# Reviewing a minibinder against a four-helix bundle copper-binding protein

The target is a four-helix bundle copper-binding protein from Glomeromycetes.

Target sequence: MAQTSKSNFEQMKYCMDSSAACLNCAEHASDEGCARTCRINAELASCTAKLMSLNAPQLNTLIDLTIKSSKECAEMCIKHKNDHCQTCAHSCQNLAQSLRQVTE

Starting binder: NPDELTEDEEAFIEFTLALLKVLRYVPRSDLESGKEANAGDEAVVEYFDILIEGREKGEEAVREKLPEFVKKYRGSLQTAMRQGLAVVTNN

The predicted pose of the binder on its target:
């Protein structure tokens, strides 16, 4: 059982970065599938931050779902050359990495 | 060391700067409503003032204010963060 109590603000920061990057990507994306995936991830990331702040009992289940969503979002967005898609992909990769540390 | 920020406190500042990026998609009136809902908590009210200023003028307008906020309200950071997050997910 890993202790991740040093900075819950850090995980919530990654949630906010990813949510913001995904909202921006969804707003400017020409690929409808990418935009939809980004909107879903933005919702999951924001909800994850909120449940972390509340110490919700469903947190681990939501984290698992958000890790999956972030990986899918990153894989889709990295294929598009423009800045907003690349930023979204990297923010989603960072979020997935940060969240894996919490579930350990 | 009240003049030094801990790693956790620096992470709070970085969280707040990231939150400001999301707050561009939140109506100003929702931030004002969150502030009014917390009128009895001085730290939360001041946090909302920082969030509103950062949303309206950009994060650079508030970067210097965040360390001062942390030093003044160290016991209130979790509460401030929770109330700031509440306006993001309450559409």

All structures and outcomes here are computed, and none has been checked by experiment.

## 1. Ala11 to Ser

Replacing binder Ala11 with Ser makes predicted affinity fall sharply. The alanine, in helix 1, only grazes target Ser7, Phe9 and Glu10, yet the variant has no reliable pose. Such light contacts do not explain the loss.

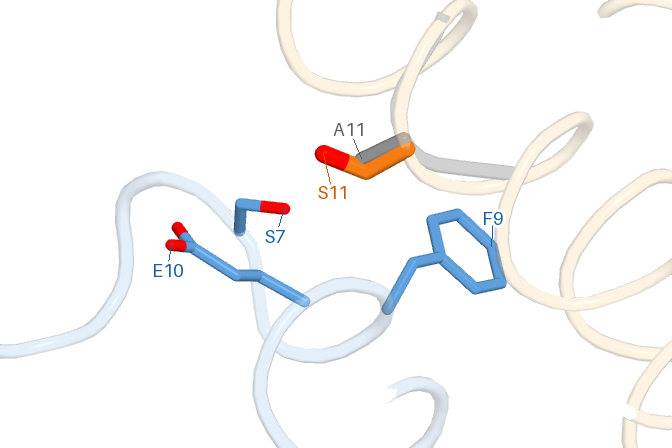
Ala11 to Ser near target Ser7, Phe9 and Glu10, with the old side chain gray, the new one orange and target residues blue. Here and below, any dashes link polar atoms that lie close in one sampled model; only those that persist from model to model count as bonds in the text.

## 2. Asp8 to Trp

With binder Asp8 changed to Trp, the modelled interface deteriorates badly. Asp8 rests against target Phe9 from helix 1. An aromatic neighbour might seem to suit that ring, but the variant finds no dependable placement.

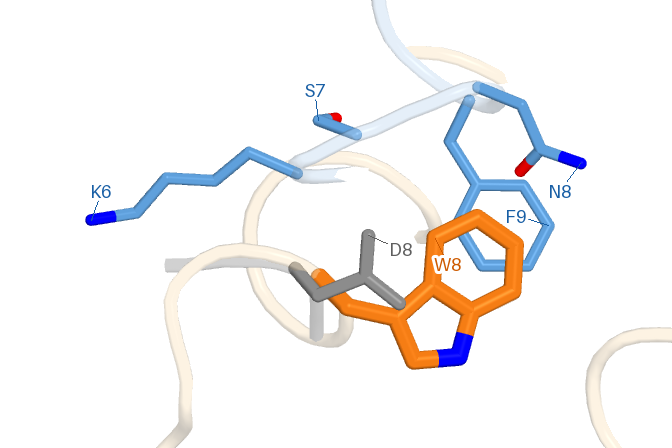
Asp8 to Trp, overlaid on the earlier pose beside target Ser7, Asn8 and Phe9.

## 3. Phe15 to Ala

Binder Phe15 to Ala is predicted to be strongly deleterious. The helix 1 ring lies across target Met12, Lys13 and Met16, and without it the pose is uncertain. A methyl group probably cannot cover this broad, largely nonpolar patch.

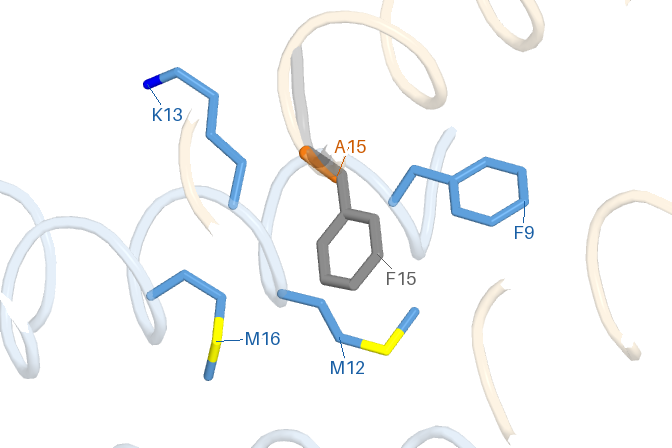
Phe15 to Ala, overlaid on the earlier pose with target Met12, Lys13 and Met16.

## 4. Glu7 to Arg and Asp8 to Asn

Changing binder Glu7 to Arg and Asp8 to Asn brings a large predicted loss. Glu7 has no consistent target contact, while Asp8 touches target Phe9. Two negative charges leave the start of helix 1 and no clear pose emerges, but neither replacement can be singled out.

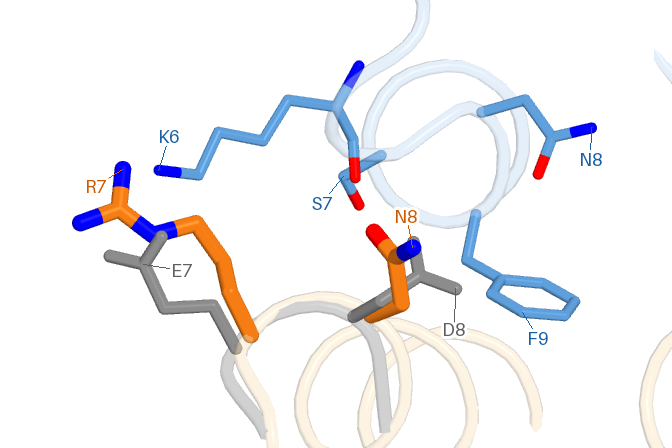
Glu7 to Arg and Asp8 to Asn, overlaid near target Lys6, Ser7, Asn8 and Phe9.

## 5. Glu14 to Lys and Phe15 to Gln

The binder carrying Glu14 to Lys and Phe15 to Gln scores far below the current lead. Glu14 lies against target Lys13, which a lysine could repel, and glutamine removes the ring from the methionine patch. Either might account for the unresolved pose.

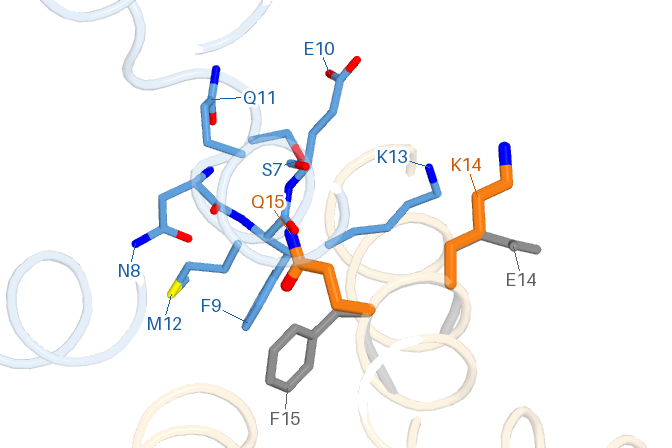
Glu14 to Lys and Phe15 to Gln, overlaid near target Phe9, Glu10, Met12 and Lys13.

## 6. Phe15 to Ile

Predicted affinity falls steeply when binder Phe15 becomes Ile. The binder docks differently, with Ile15 meeting target Leu51, Gln58 and Leu62 instead of Met12, Lys13 and Met16. Hydrophobicity alone seems insufficient, so the original site probably needs the ring's size and flat shape.

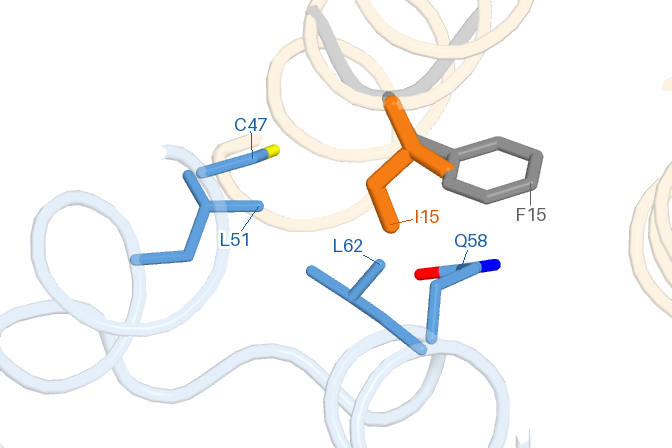
Phe15 to Ile near target Leu51, Gln58 and Leu62, with the old binder laid onto the new pose.

## 7. Ala11 to Gly

Binder Ala11 to Gly gives a large predicted loss. No trustworthy pose remains, although the lost methyl merely brushes target Ser7, Phe9 and Glu10. Glycine can loosen a helix, but the contacts establish no cause.

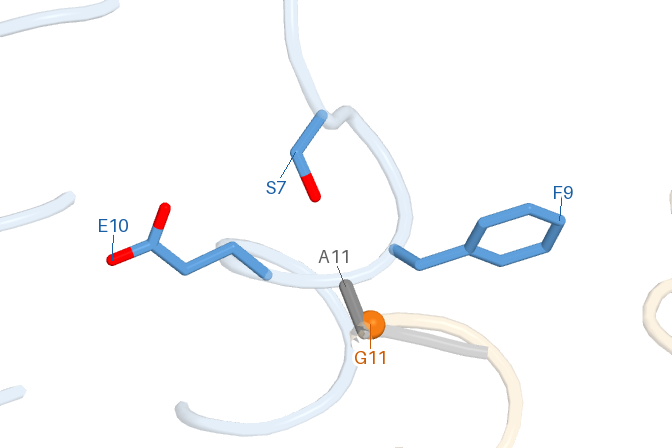
Ala11 to Gly, overlaid on the earlier pose beside target Ser7, Phe9 and Glu10.

## 8. Ala11 to Tyr and Phe12 to Met

When binder Ala11 becomes Tyr and Phe12 becomes Met, the modelled interface deteriorates severely. Both face target Phe9, where one adds bulk and the other gives up an aromatic contact. With the pose uncertain, their effects cannot be separated.

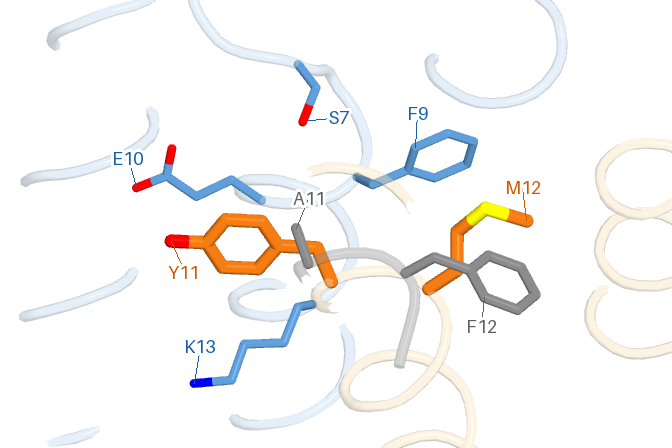
Ala11 to Tyr and Phe12 to Met near target Ser7, Phe9, Glu10 and Lys13.

## 9. Val22 to Met

Binder Val22 to Met makes predicted affinity rise sharply. From helix 1, valine contacts target Met16 and Ala20, whereas methionine reaches along the target helix to Ser19, Ala20 and Leu23. Its longer, flexible, nonpolar chain probably fills this surface better.

Elsewhere, binder Ala11 settles against target Phe9 and binder Arg24 forms a salt bridge with target Glu27, while binder Gln78 loses its hydrogen bond to target Asn8. This variant becomes the current lead.

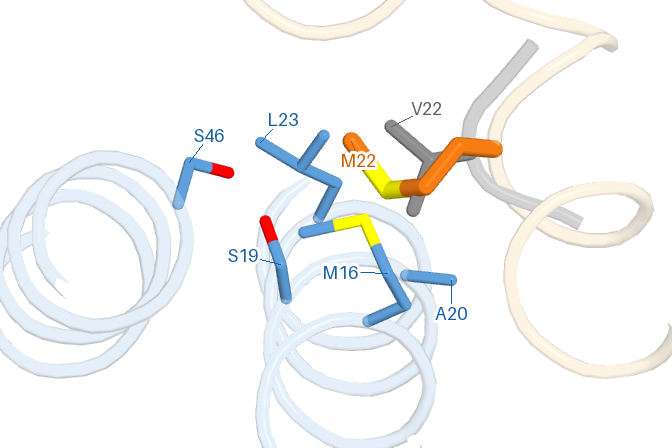
Val22 to Met among target Met16, Ser19, Ala20, Leu23 and Ser46.

## 10. Ala11 to Asp and Met81 to Ile

Together, binder Ala11 to Asp and Met81 to Ile are predicted to be deleterious. Asp11 places a negative charge close to target Glu10, a plausible penalty. In helix 5, Ile81 keeps methionine's contact with target Phe9 but loses Met12 and Ser53. This step isolates neither effect.

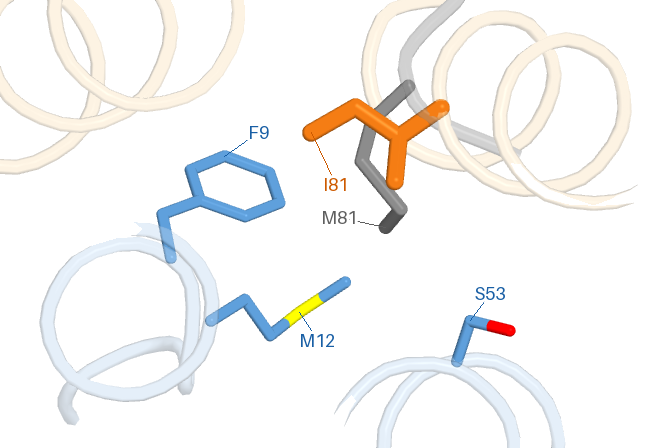
Met81 to Ile with target Phe9, Met12 and Ser53.

## 11. Asp8 to Glu and Leu19 to Arg

Binder Asp8 to Glu with Leu19 to Arg scores well below the current lead, by a wide margin. Glu8 retains a hydrogen bond to target Ser7 and contact with Phe9, and Arg19 still meets target Met16. A charge beside that methionine may be costly, but the unchanged partners leave the cause open.

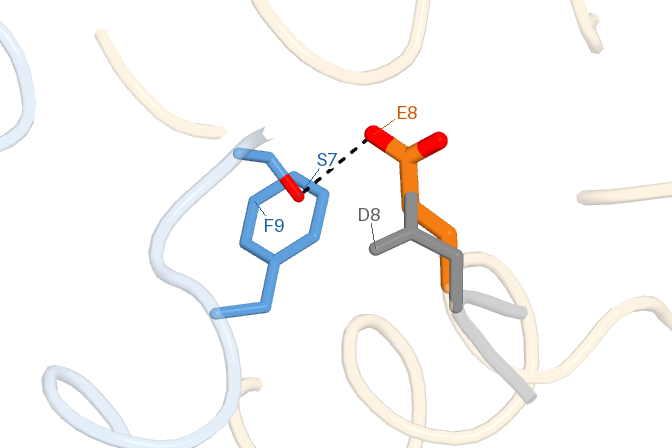
Asp8 to Glu beside target Ser7 and Phe9.

## 12. Phe12 to Tyr

Binder Phe12 to Tyr is predicted to be neutral. Either ring sits against target Phe9, so the hydroxyl appears tolerated without adding a partner. The current lead keeps Phe12.

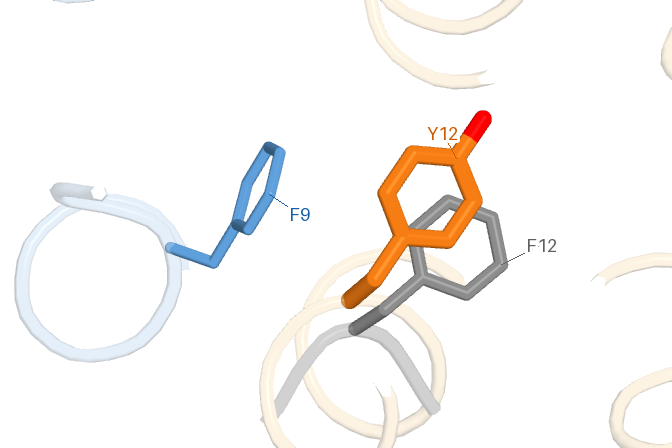
Phe12 to Tyr against target Phe9.

## 13. Met81 to Ala and Asn90 to Trp

With binder Met81 changed to Ala and Asn90 to Trp, the modelled interface improves. Ala81 retains only target Phe9, giving up Met12 and Ser53. In the terminal loop, Asn90 hardly reaches target Lys50, whereas Trp90 spreads over Leu23, Ala42, Glu43 and Ser46 and hydrogen bonds to Glu43.

The broad indole could add buried surface, but neither replacement is tested alone. Both pass into the current lead.

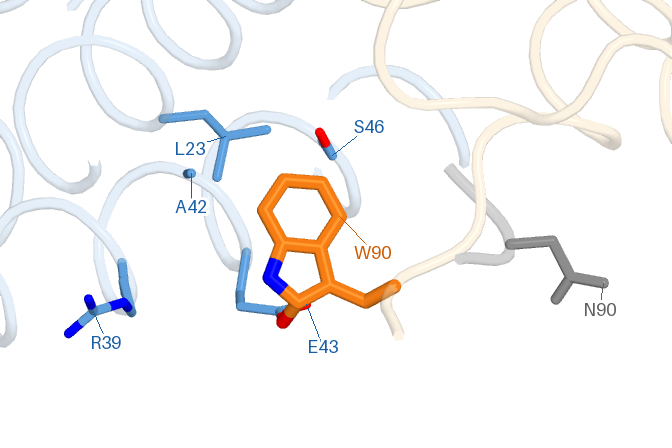
Asn90 to Trp near target Leu23, Ala42, Glu43 and Ser46, with the old binder laid onto the new pose.

## 14. Ala11 to Leu and Trp90 to Asn

Binder Ala11 to Leu with Trp90 to Asn leaves predicted affinity about level. Leu11 contacts target Glu10 instead of Phe9, and binder Glu14 gains a salt bridge to target Lys13. Asn90 holds on to target Glu43, hydrogen bond included, but loses tryptophan's other partners.

Either the changes offset each other or the indole matters less than its footprint suggests. The current lead is unchanged.

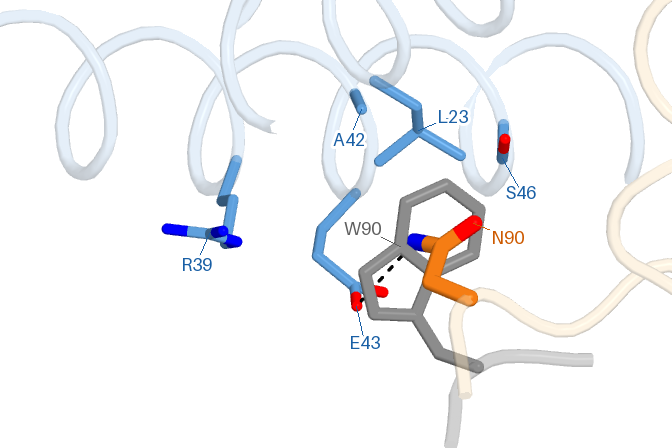
Trp90 to Asn near target Leu23, Arg39, Ala42, Glu43 and Ser46.

## 15. Leu19 to Ile

A predicted loss follows the replacement of binder Leu19 with Ile. Both touch target Met16, while binder Val88 loses its backbone hydrogen bond to target Lys50. Isoleucine branches nearer the backbone and may seat helix 1 less well, suggesting that leucine's shape matters.

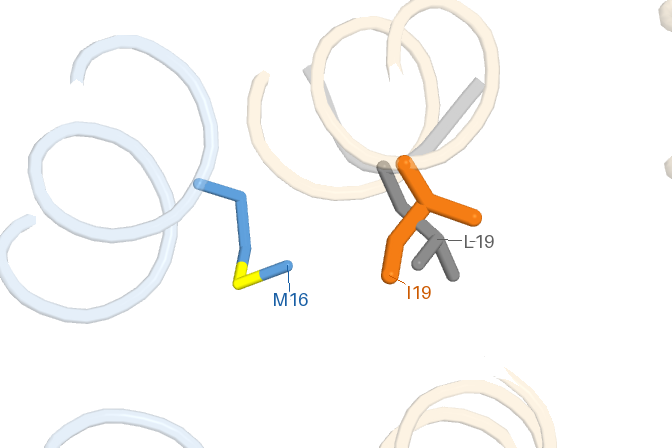
Leu19 to Ile against target Met16.

## 16. Gln78 to Asn

Shortening binder Gln78 to Asn has little effect on predicted affinity. The helix 5 side chain withdraws until it only skims target Phe9, suggesting that this contact contributes little. Gln78 stays.

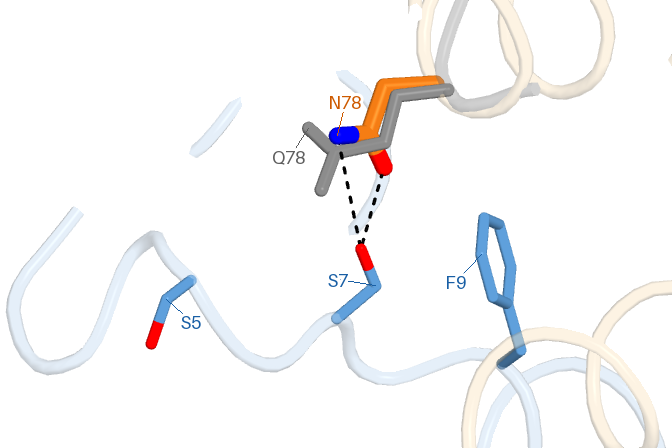
Gln78 to Asn near target Ser5, Ser7 and Phe9.

## 17. Phe12 to Leu and Val88 to Phe

Predicted affinity falls with binder Phe12 to Leu and Val88 to Phe. Leu12 still meets target Phe9, though without an aromatic ring. In the loop, Phe88 keeps the backbone hydrogen bond to target Lys50 and adds contact with Ser46. The extra contact brings no net benefit, and either replacement could be responsible.

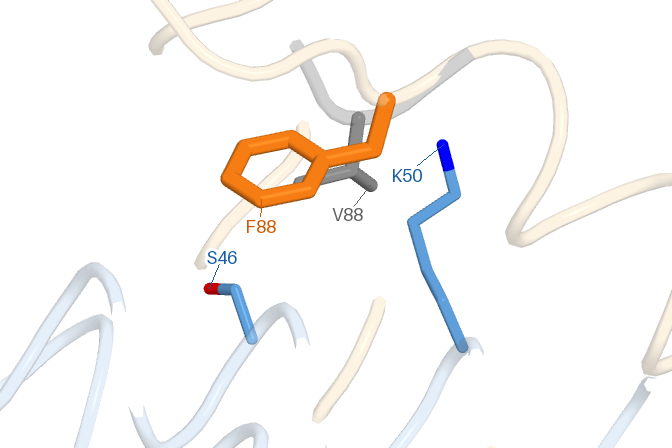
Val88 to Phe near target Ser46 and Lys50.

## 18. Ala11 to Asn

Binder Ala11 to Asn scores about level with the current lead, which keeps alanine. Asn11 retains target Phe9 and also touches Glu10 without bringing a like charge. Position 11 thus accepts a larger polar residue in this background, so neither size nor polarity simply explains the earlier losses.

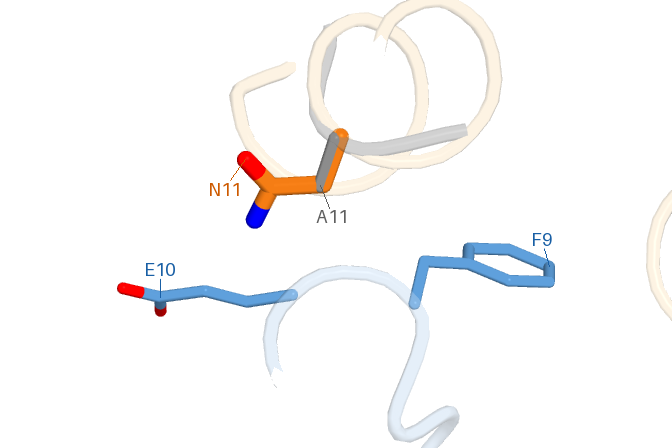
Ala11 to Asn beside target Phe9 and Glu10.

## 19. Ala11 to Ile and Leu77 to Ile

Binder Ala11 to Ile with Leu77 to Ile is predicted to be neutral. Both keep contact with target Phe9, Ile11 adds Glu10, and binder Glu14 forms a salt bridge with target Lys13. The nonpolar cover around Phe9 appears preserved, and neither replacement is retained.

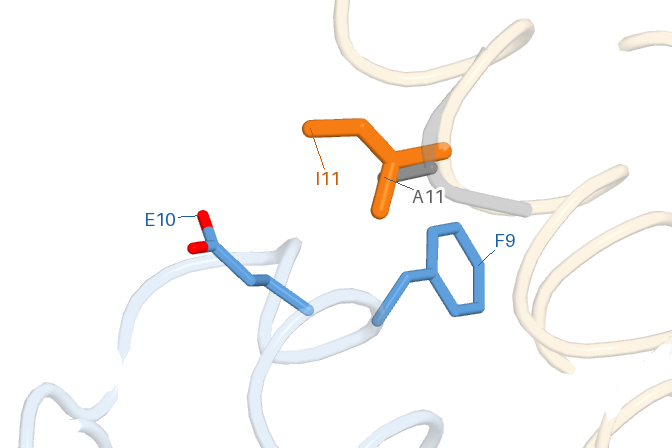
Ala11 to Ile beside target Phe9 and Glu10.

## The resulting design

The best design is the one from step 13, carrying Val22 to Met, Met81 to Ala and Asn90 to Trp. Its modelled interface is confident and scores far above the start.

Final binder: NPDELTEDEEAFIEFTLALLKMLRYVPRSDLESGKEANAGDEAVVEYFDILIEGREKGEEAVREKLPEFVKKYRGSLQTAARQGLAVVTWN

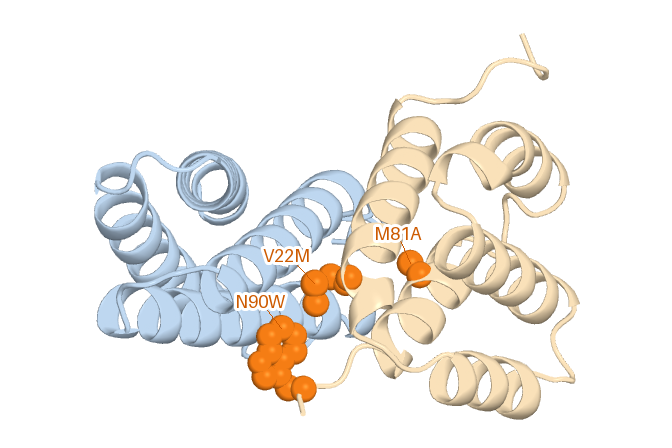
The whole complex, with the target pale blue, the binder pale orange and side chains that differ from the start as orange spheres.

## What this target wants

The predictions favor nonpolar cover along the target helix from Phe9 to Leu23. The clearest preferences in the binder are an aromatic Phe15 over target Met12, Lys13 and Met16, Leu19 against target Met16, and a long, flexible Met22 reaching target Ala20 and Leu23. Binder Lys21 adds a salt bridge to target Asp17, though it is never varied.

Around target Phe9, the models favor keeping binder Asp8 and accept Phe or Tyr at 12 and Gln or Asn at 78. Binder Leu85 covers target Met16, Ala49 and Lys50, and the binder's Val88 backbone bonds to that lysine. Binder Ala81 and Trp90 are favored as a pair, although Asn90 can also hydrogen bond to target Glu43.

The predictions argue against removing the binder's ring at 15, or placing Ile at 19 or Trp at 8. At binder position 11, Ser and Gly fare badly in the starting background, while Ala remains a safe choice. Charged residues at 19 and acids near target Glu10 also deserve caution, though that evidence comes only from paired replacements.